User: How does a nanobody grip a surface that is greasy in one place and charged or polar right beside it? The target is a 2Fe-2S ferredoxin-type domain-containing protein, and the site combines helix leucines with a lysine, a glutamate and a polar strand edge. Nothing here is measured: the structures and the binding changes alike are computed.
Target sequence: MVTVYFIRANNEKVRVEVSEGTTLMQAAKEANIREIPADCGGSCACATCHIYLSNAWTHILPIKQNSLEQSLLEYERGYKEGVSRLSCQIQLTKDLNNLTVRLRDNELL
Starting nanobody, our first baseline: QVQLVETGGGLVQAGGSLRLSCAASGNTFGITIMGWFRQAPGKQRELVAAIIGETATFYADSVKGRFTISRDNTKGSVYLQMNSLKPEDTAVYYCAADKGSIDDDDNNYWGRGTQVTVSS

A model of the two together, with the target as the first chain:
């Protein structure tokens, strides 16, 4: 089992425990995190799965330079260089136990 | 390792259509994003369209309403239908793919590109 924490814009911390191999986006869906819609549906290229890595994790999960992920995120409102990631790109392993991420402000959704 | 091969480029008159195909081969498990970039002479490479998973799509403003990206998950292929082509669409088009991985291995892949030329 891998534990992850989602921190809302109001600083509410949501703890979720999931199996290894689950993506961070799937973990959010299982916990009914509204900031990451269940269907990822139809708006801008799943940009709604956009999260911010907490500072402790930015060196562990750097975005791959010159990737599709980076290019997509750069088009998004609220992009923060070095910390923005798409949660669908993060596969949870035991090495990521206690991964902590911040959710986007609902006004940016 | 993943190899991406683009086909379908060529010369077309303005107002015409082309359909680009990108076939992925090799260890394609875990590819979660596929898309198309283009680079015109003297310009920076730009993202044109992307598909995430099965249905989530992105389009650059310059191509919205004219281009459609689609994906055949059974083949691991992505397609770009380009309608109402303009001379400004002239570029080398590159297929790209990202795997959903967190390790330091190469997780982004690029094709060699296919030339699209739109004559007036």
């Amino acid at each position: 089992m891998v534990t992850v924490y989602f921190i809302r814009a109001n600083n509410e911390k949501v703890r979720v425990e999931v199996s290894e191999g689950t993506t961070l986006m799937q973990a959010a869906k299982e916990a009914n995190i509204r900031e990451i819609p269940a269907d990822c549906g139809g708006s801008c290229a799943c940009a709604t799965c956009h999260i911010y890595l907490s500072n402790a994790w930015t060196h562990i999960l750097p975005i791959k330079q010159n990737s599709l992920e980076q290019s997509l995120l750069e088009y998004e409102r609220g992009y923060k260089e070095g910390v923005s990631r798409l949660s669908c790109q993060i596969q949870l392993t035991k090495d990521l136990n206690n991964l902590t991420v911040r959710l986007r402000d609902n006004e940016l959704l | 390792q993943v190899q991406l091969v683009e086909t379908g480029g060529g010369l077309v008159q303005a107002g015409g259509s082309l359909r680009l195909s990108c076939a992925a081969s090799g260890n394609t498990f875990g590819i979660t994003i596929m898309g198309w970039f283009r680079q015109a002479p003297g310009k920076q490479r730009e993202l044109v369209a992307a598909i995430i998973g099965e249905t989530a799509t992105f389009y650059a403003d310059s191509v919205k309403g004219r281009f459609t990206i689609s994906r055949d998950n059974t083949k691991g292929s992505v397609y770009l239908q380009m309608n109402s082509l303009k001379p400004e669409d002239t570029a080398v088009y590159y297929c790209a793919a990202d795997k959903g991985s967190i390790d330091d291995d190469d997780n982004n892949y690029w094709g060699r590109g296919t030339q699209v030329t739109v004559s007036s």
What holds it in place at the outset?

Model: Numbering runs straight along each chain. In the model, binder I33 (CDR1) packs against target L68, E69, L72 and Q89, while T32 hydrogen-bonds to Q89. Binder F58 (CDR2) covers target A45, L72 and Y75. In CDR3, A96 rests on target L68, the D98 side chain hydrogen-bonds to the backbone of L68 and E69, and N108 packs on K64 and S67.

User: Round one changes I33→S in CDR1 and D105→G in CDR3. Does the binder become less sticky toward the target?

Model: Yes, less sticky, by prediction, so the baseline stays. I33 fills a greasy patch around target L68 and L72, whereas D105 only grazes K64. Serine is smaller and polar, so it probably suits the leucines poorly. The variant's own pose is uncertain, and the two changes aren't separated.

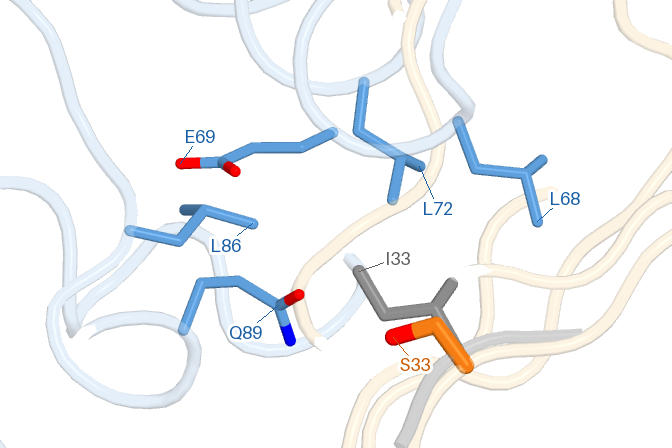
I33→S laid onto the earlier pose, with the old side chain gray, the new one orange and target residues L68, E69, L72, L86 and Q89 blue. Throughout, dashed lines are the polar contacts of just the one model drawn; only those that persist from model to model count as bonds in the text.

User: Round two is D98→K in CDR3. Would that be a step backward for this binder?

Model: Yes, predicted binding worsens, and the baseline is kept. D98 uses its side chain to hydrogen-bond to the backbone of target L68 and E69. Lysine is longer and reverses the charge, so it likely can't stand in for the aspartate, though the model doesn't place it reliably.

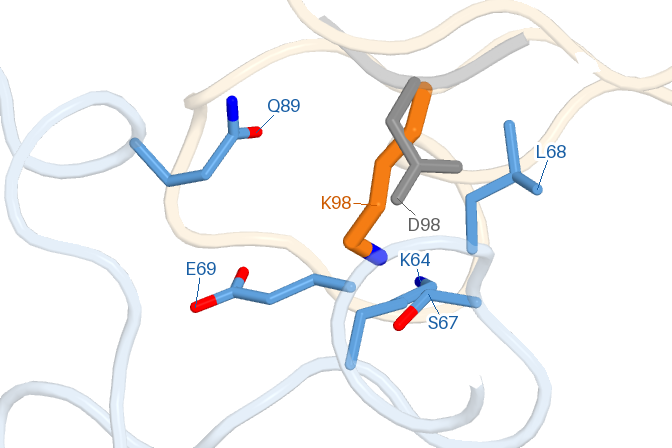
D98→K laid onto the earlier pose, near target K64, S67, L68, E69 and Q89.

User: Round three makes three CDR3 changes: D98→T, G100→P and N108→H. What is the predicted outcome for complex formation?

Model: Complex formation is predicted to be disfavoured, so the baseline doesn't move. D98 holds the target's L68 and E69 backbone, N108 packs on K64 and S67, and G100 only brushes Q89 and Q91. Threonine lacks aspartate's negative charge, which may matter, but no single change can be blamed and the new contacts are unclear.

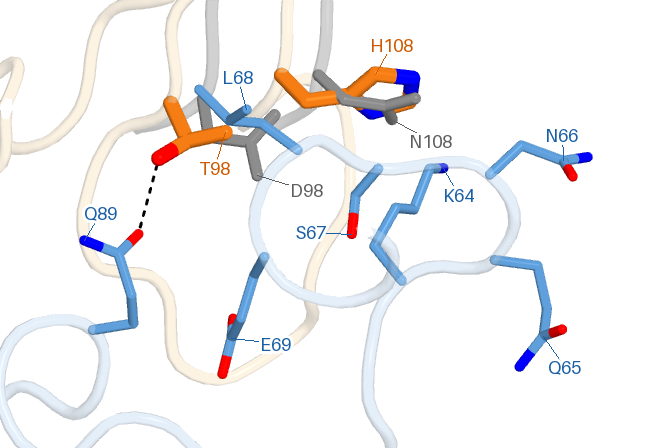
D98→T and N108→H beside target K64, Q65, N66, S67, L68, E69 and Q89.

User: Round four changes N108→T alone. Does the binder become less sticky?

Model: No, about equally sticky, according to the prediction; the baseline is retained. T108 touches target K64, S67 and L68 only lightly, where N108 packed on K64 and S67. Meanwhile binder D106 now packs on K64, which may make up for the looser contact.

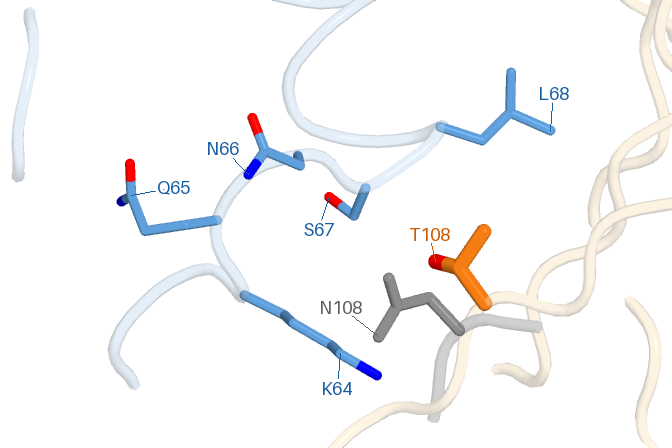
N108→T in CDR3, with target K64, Q65, N66, S67 and L68.

User: Round five combines I52→F and A56→R in CDR2 with N108→D in CDR3. A step backward?

Model: Yes, the prediction is weaker binding, and the baseline stands. I52 packs on target A45, C46 and L72, and A56 sits on C46. Phenylalanine and arginine are both much bulkier and may crowd that area. The replacement contacts are too uncertain to confirm this, or to say what N108→D contributes.

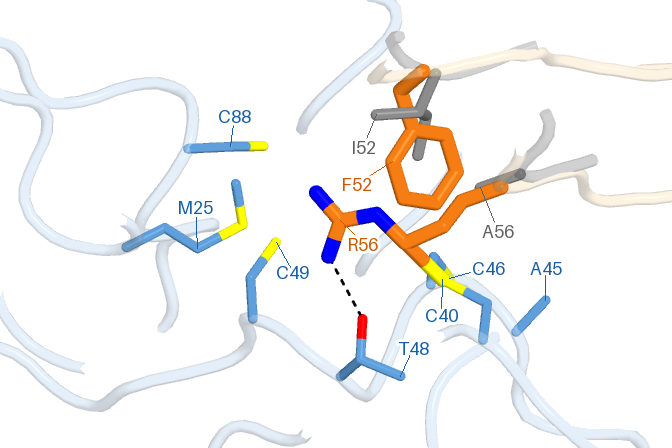
I52→F and A56→R in CDR2, near target M25, C40, A45, C46, T48, C49 and C88.

User: Round six is A96→F, at the base of CDR3. Predict its effect on complex formation.

Model: Complex formation is predicted to be disfavoured; the baseline is unchanged. A96 is a small residue resting against target L68. A large aromatic ring probably doesn't fit where a methyl group did, although the variant's pose can't be trusted in detail.

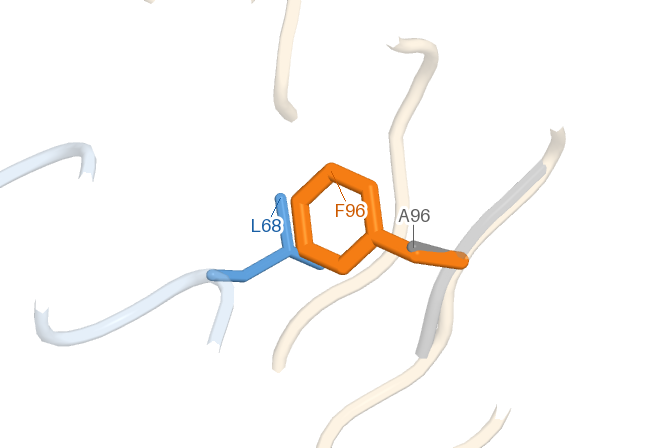
A96→F laid onto the earlier pose, facing target L68.

User: Round seven trims I33→V. Both are greasy, so does the binder become less sticky?

Model: Yes, less sticky in the prediction, and the baseline remains. I33 reaches target L68, E69, L72 and Q89. Valine keeps the greasy character but is one carbon shorter, so the likely loss is reach. No dependable pose shows which contacts go.

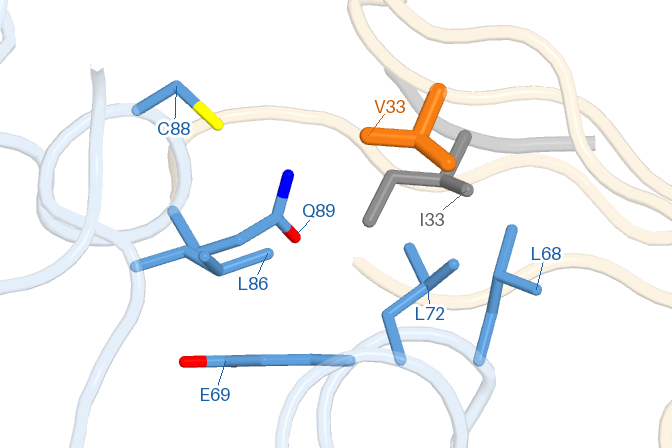
I33→V in CDR1, with target L68, E69, L72, L86, C88 and Q89.

User: Round eight changes T32→S in CDR1, A50→Y in CDR2 and D104→S in CDR3. Would this set be a step backward?

Model: Yes, binding is predicted to worsen, so the baseline holds. T32 hydrogen-bonds to target Q89, A50 packs on L72, and D104 only skims K64. Tyrosine is far larger than alanine and may crowd L72, but the trio was tried together and its contacts are unresolved.

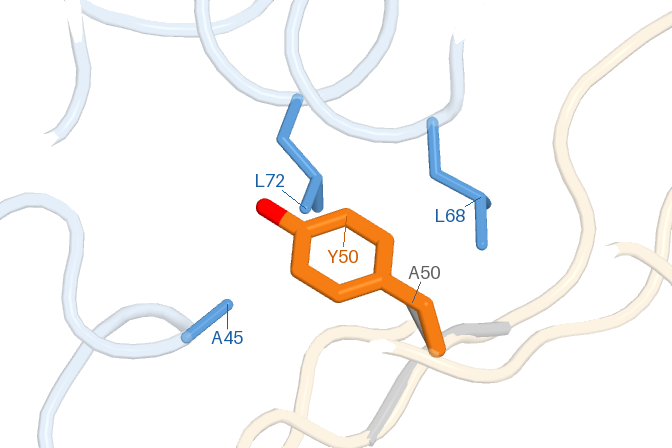
A50→Y laid onto the earlier pose, near target A45, L68 and L72.

User: Round nine pairs T57→D in CDR2 with D106→G in CDR3. What is the predicted outcome for complex formation?

Model: Complex formation is predicted to be favoured, and this pair becomes the new baseline. D57 packs on target C46, where T57 had only light contact with S43, C44 and A45. G106 has no steady contact, and binder I52 gives up L72. These modest shifts don't really explain the gain, nor show which change earns it.

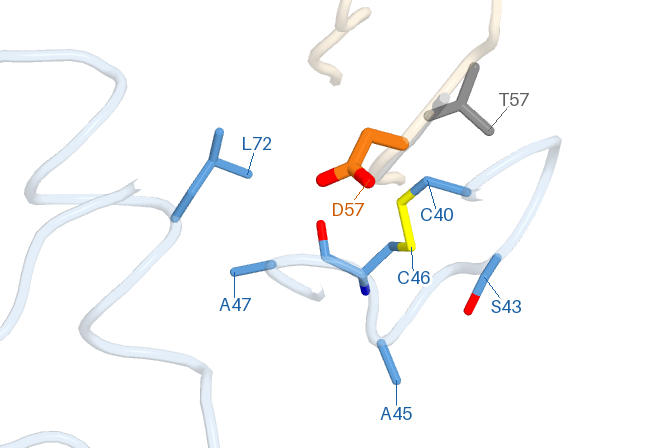
T57→D in CDR2, near target C40, S43, A45, C46, A47 and L72.

User: Round ten returns to CDR3 with D98→Q. Less sticky?

Model: Yes, less sticky, the model predicts, so the round-nine baseline stays. D98 sits near target E69, a like charge, and neutral glutamine would relieve that. The worse result suggests that aspartate's hydrogen bonds to the L68 and E69 backbone are worth more than the repulsion costs. Glutamine's own contacts are unclear.

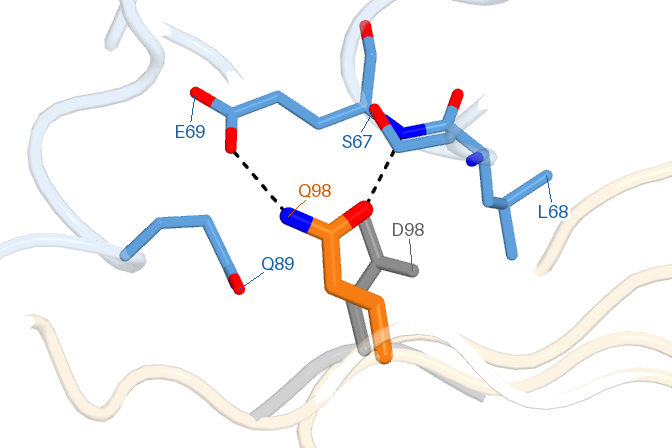
D98→Q in CDR3, with target S67, L68, E69 and Q89.

User: Round eleven is N107→K, also in CDR3, which puts a lysine near the target's K64. A step backward?

Model: No, a large step forward, by prediction, and it becomes the baseline. N107 packed on K64; K107 hydrogen-bonds to K64 through its backbone, not its charged side chain. Elsewhere, T55 bonds to target S43, D57's side chain bonds to the A45 backbone, and D98 packs on S67, while N108 loses S67. The benefit may come from this wider resettling.

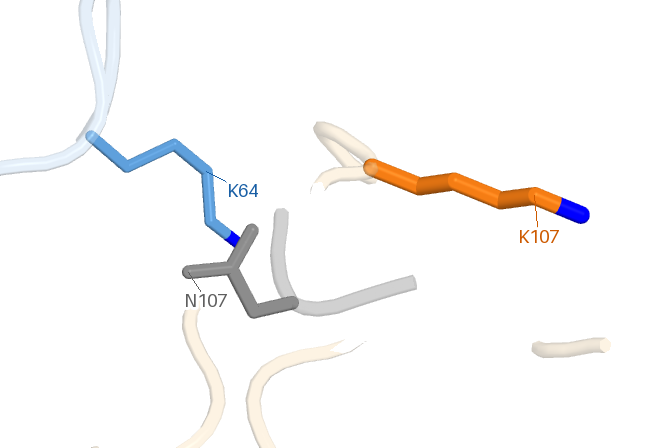
N107→K near target K64, with the old binder laid onto the new pose.

User: Round twelve changes G53→Y and F58→L, both in CDR2. Predict complex formation.

Model: Complex formation is predicted to be strongly disfavoured, and the baseline is kept. F58 packs on target L72 and Y75, while G53 barely meets G42 and S43. Leucine is greasy but lacks the flat aromatic ring, which may be missed here. The bulky Y53 could also be at fault, and the pose doesn't settle it.

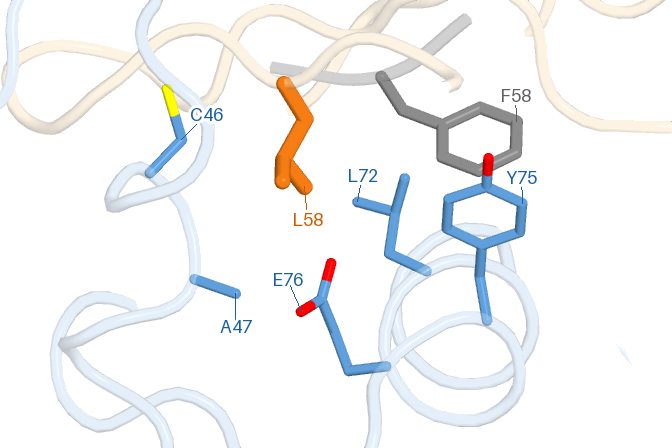
F58→L in CDR2, with target C46, A47, L72, Y75 and E76.

User: Round thirteen changes I52→V and F58→G in CDR2, plus G106→E in CDR3. Does the binder become less sticky?

Model: Yes, much less sticky, as predicted, so the baseline stays put. I52 packs on target C44 and C88, and F58 on L72 and Y75; G106 hardly meets K64. Glycine has no side chain to cover L72 and Y75, a plausible cause, but the three changes can't be untangled.

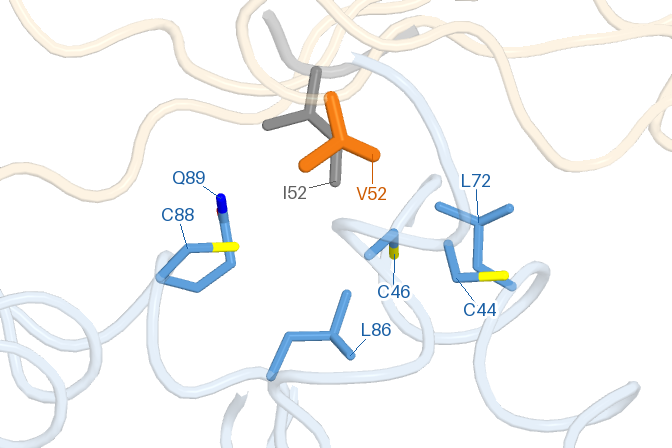
I52→V in CDR2, near target C44, C46, L72, L86, C88 and Q89.

User: Round fourteen takes D57→P and F58→M in CDR2 with I102→Y in CDR3. A step backward?

Model: Yes, a large one in the prediction, and the baseline survives. D57's side chain bonds to the target's A45 backbone, F58 packs on L72 and Y75, and I102 packs on Q91 and T93 with a backbone hydrogen bond to Q91. Proline's side chain can't hydrogen-bond, so that link is probably lost. The other two changes may hurt as well.

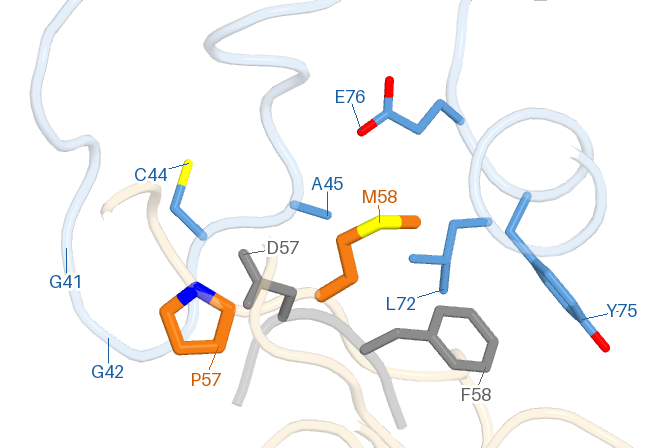
D57→P and F58→M in CDR2, with target G41, G42, C44, A45, L72, Y75 and E76.

User: Round fifteen reworks CDR3 with G100→I, I102→T and D104→H. What does the model predict for complex formation?

Model: Complex formation is predicted to be favoured, and the trio joins the baseline. I100 packs on target Q89, I90 and Q91, where G100 only brushed the strand. T102 still packs on Q91 and T93. H104 trades a salt bridge with K64 for packing on I60, and binder S101 gains a hydrogen bond to R85. The added greasy surface at I100 is a likely contributor, though D103 now sits near like-charged D95.

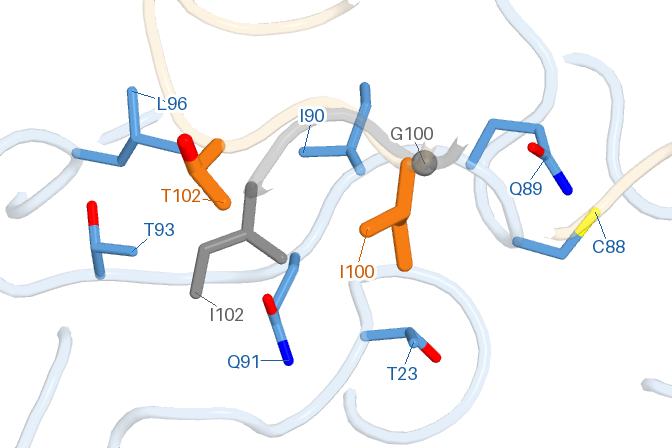
G100→I and I102→T in CDR3, near target T23, C88, Q89, I90, Q91, T93 and L96.

User: Round sixteen pairs I33→V in CDR1 with D57→E in CDR2. Less sticky?

Model: Yes, far less sticky, by prediction, so the round-fifteen baseline remains. V33 keeps target L68 but loses E69, L72 and Q89, consistent with valine being too short. E57 has no steady contact, though D57 was already touching S43 and C44 only lightly. Binder I52 regains L72, evidently not enough to compensate.

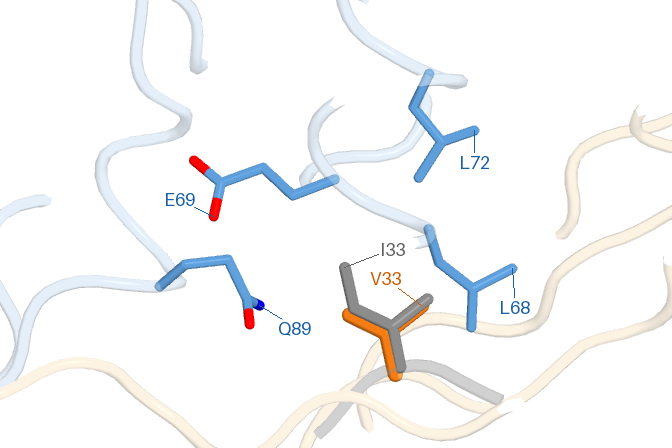
I33→V in CDR1, with target L68, E69, L72 and Q89.

User: Which design finishes best?

Model: The round-fifteen design, predicted to bind far better than the start. It carries T57→D, D106→G, N107→K, G100→I, I102→T and D104→H.
Final nanobody: QVQLVETGGGLVQAGGSLRLSCAASGNTFGITIMGWFRQAPGKQRELVAAIIGETADFYADSVKGRFTISRDNTKGSVYLQMNSLKPEDTAVYYCAADKISTDHDGKNYWGRGTQVTVSS

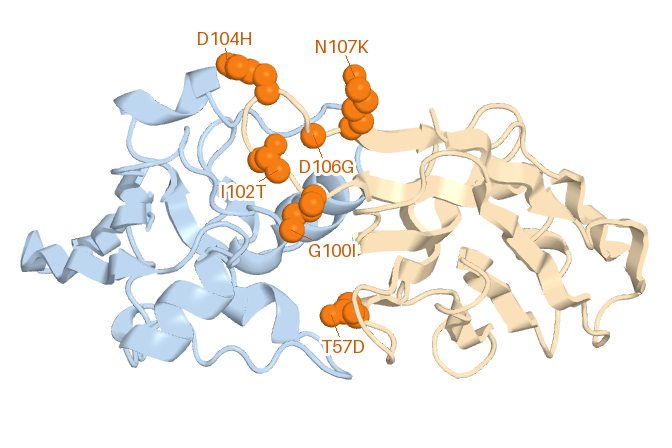
The whole final complex, with the target pale blue, the binder pale orange and the changed side chains as orange spheres.

User: So what does this target want from a binder?

Model: The predictions favor a full-length isoleucine at binder position 33, against target L68 and L72; valine alone already costs binding. They favor a small residue at 96, where phenylalanine fails, and aspartate at 98, where lysine and glutamine each fail alone and threonine fails in company. An aromatic at 58 looks valuable over L72 and Y75, but leucine, glycine and methionine were only tried alongside other changes.

Along the target's Q89 to T93 edge, isoleucine at 100 and threonine at 102 work as a set with histidine at 104. Lysine at 107 is favored on its own evidence, aspartate at 57 only as part of a pair. Position 108 tolerated threonine in the starting design. Avoid shortening 33, crowding 96 or giving up the acid at 98, and be wary of bulk at 50, 53 and 56, where the evidence is mixed with other changes.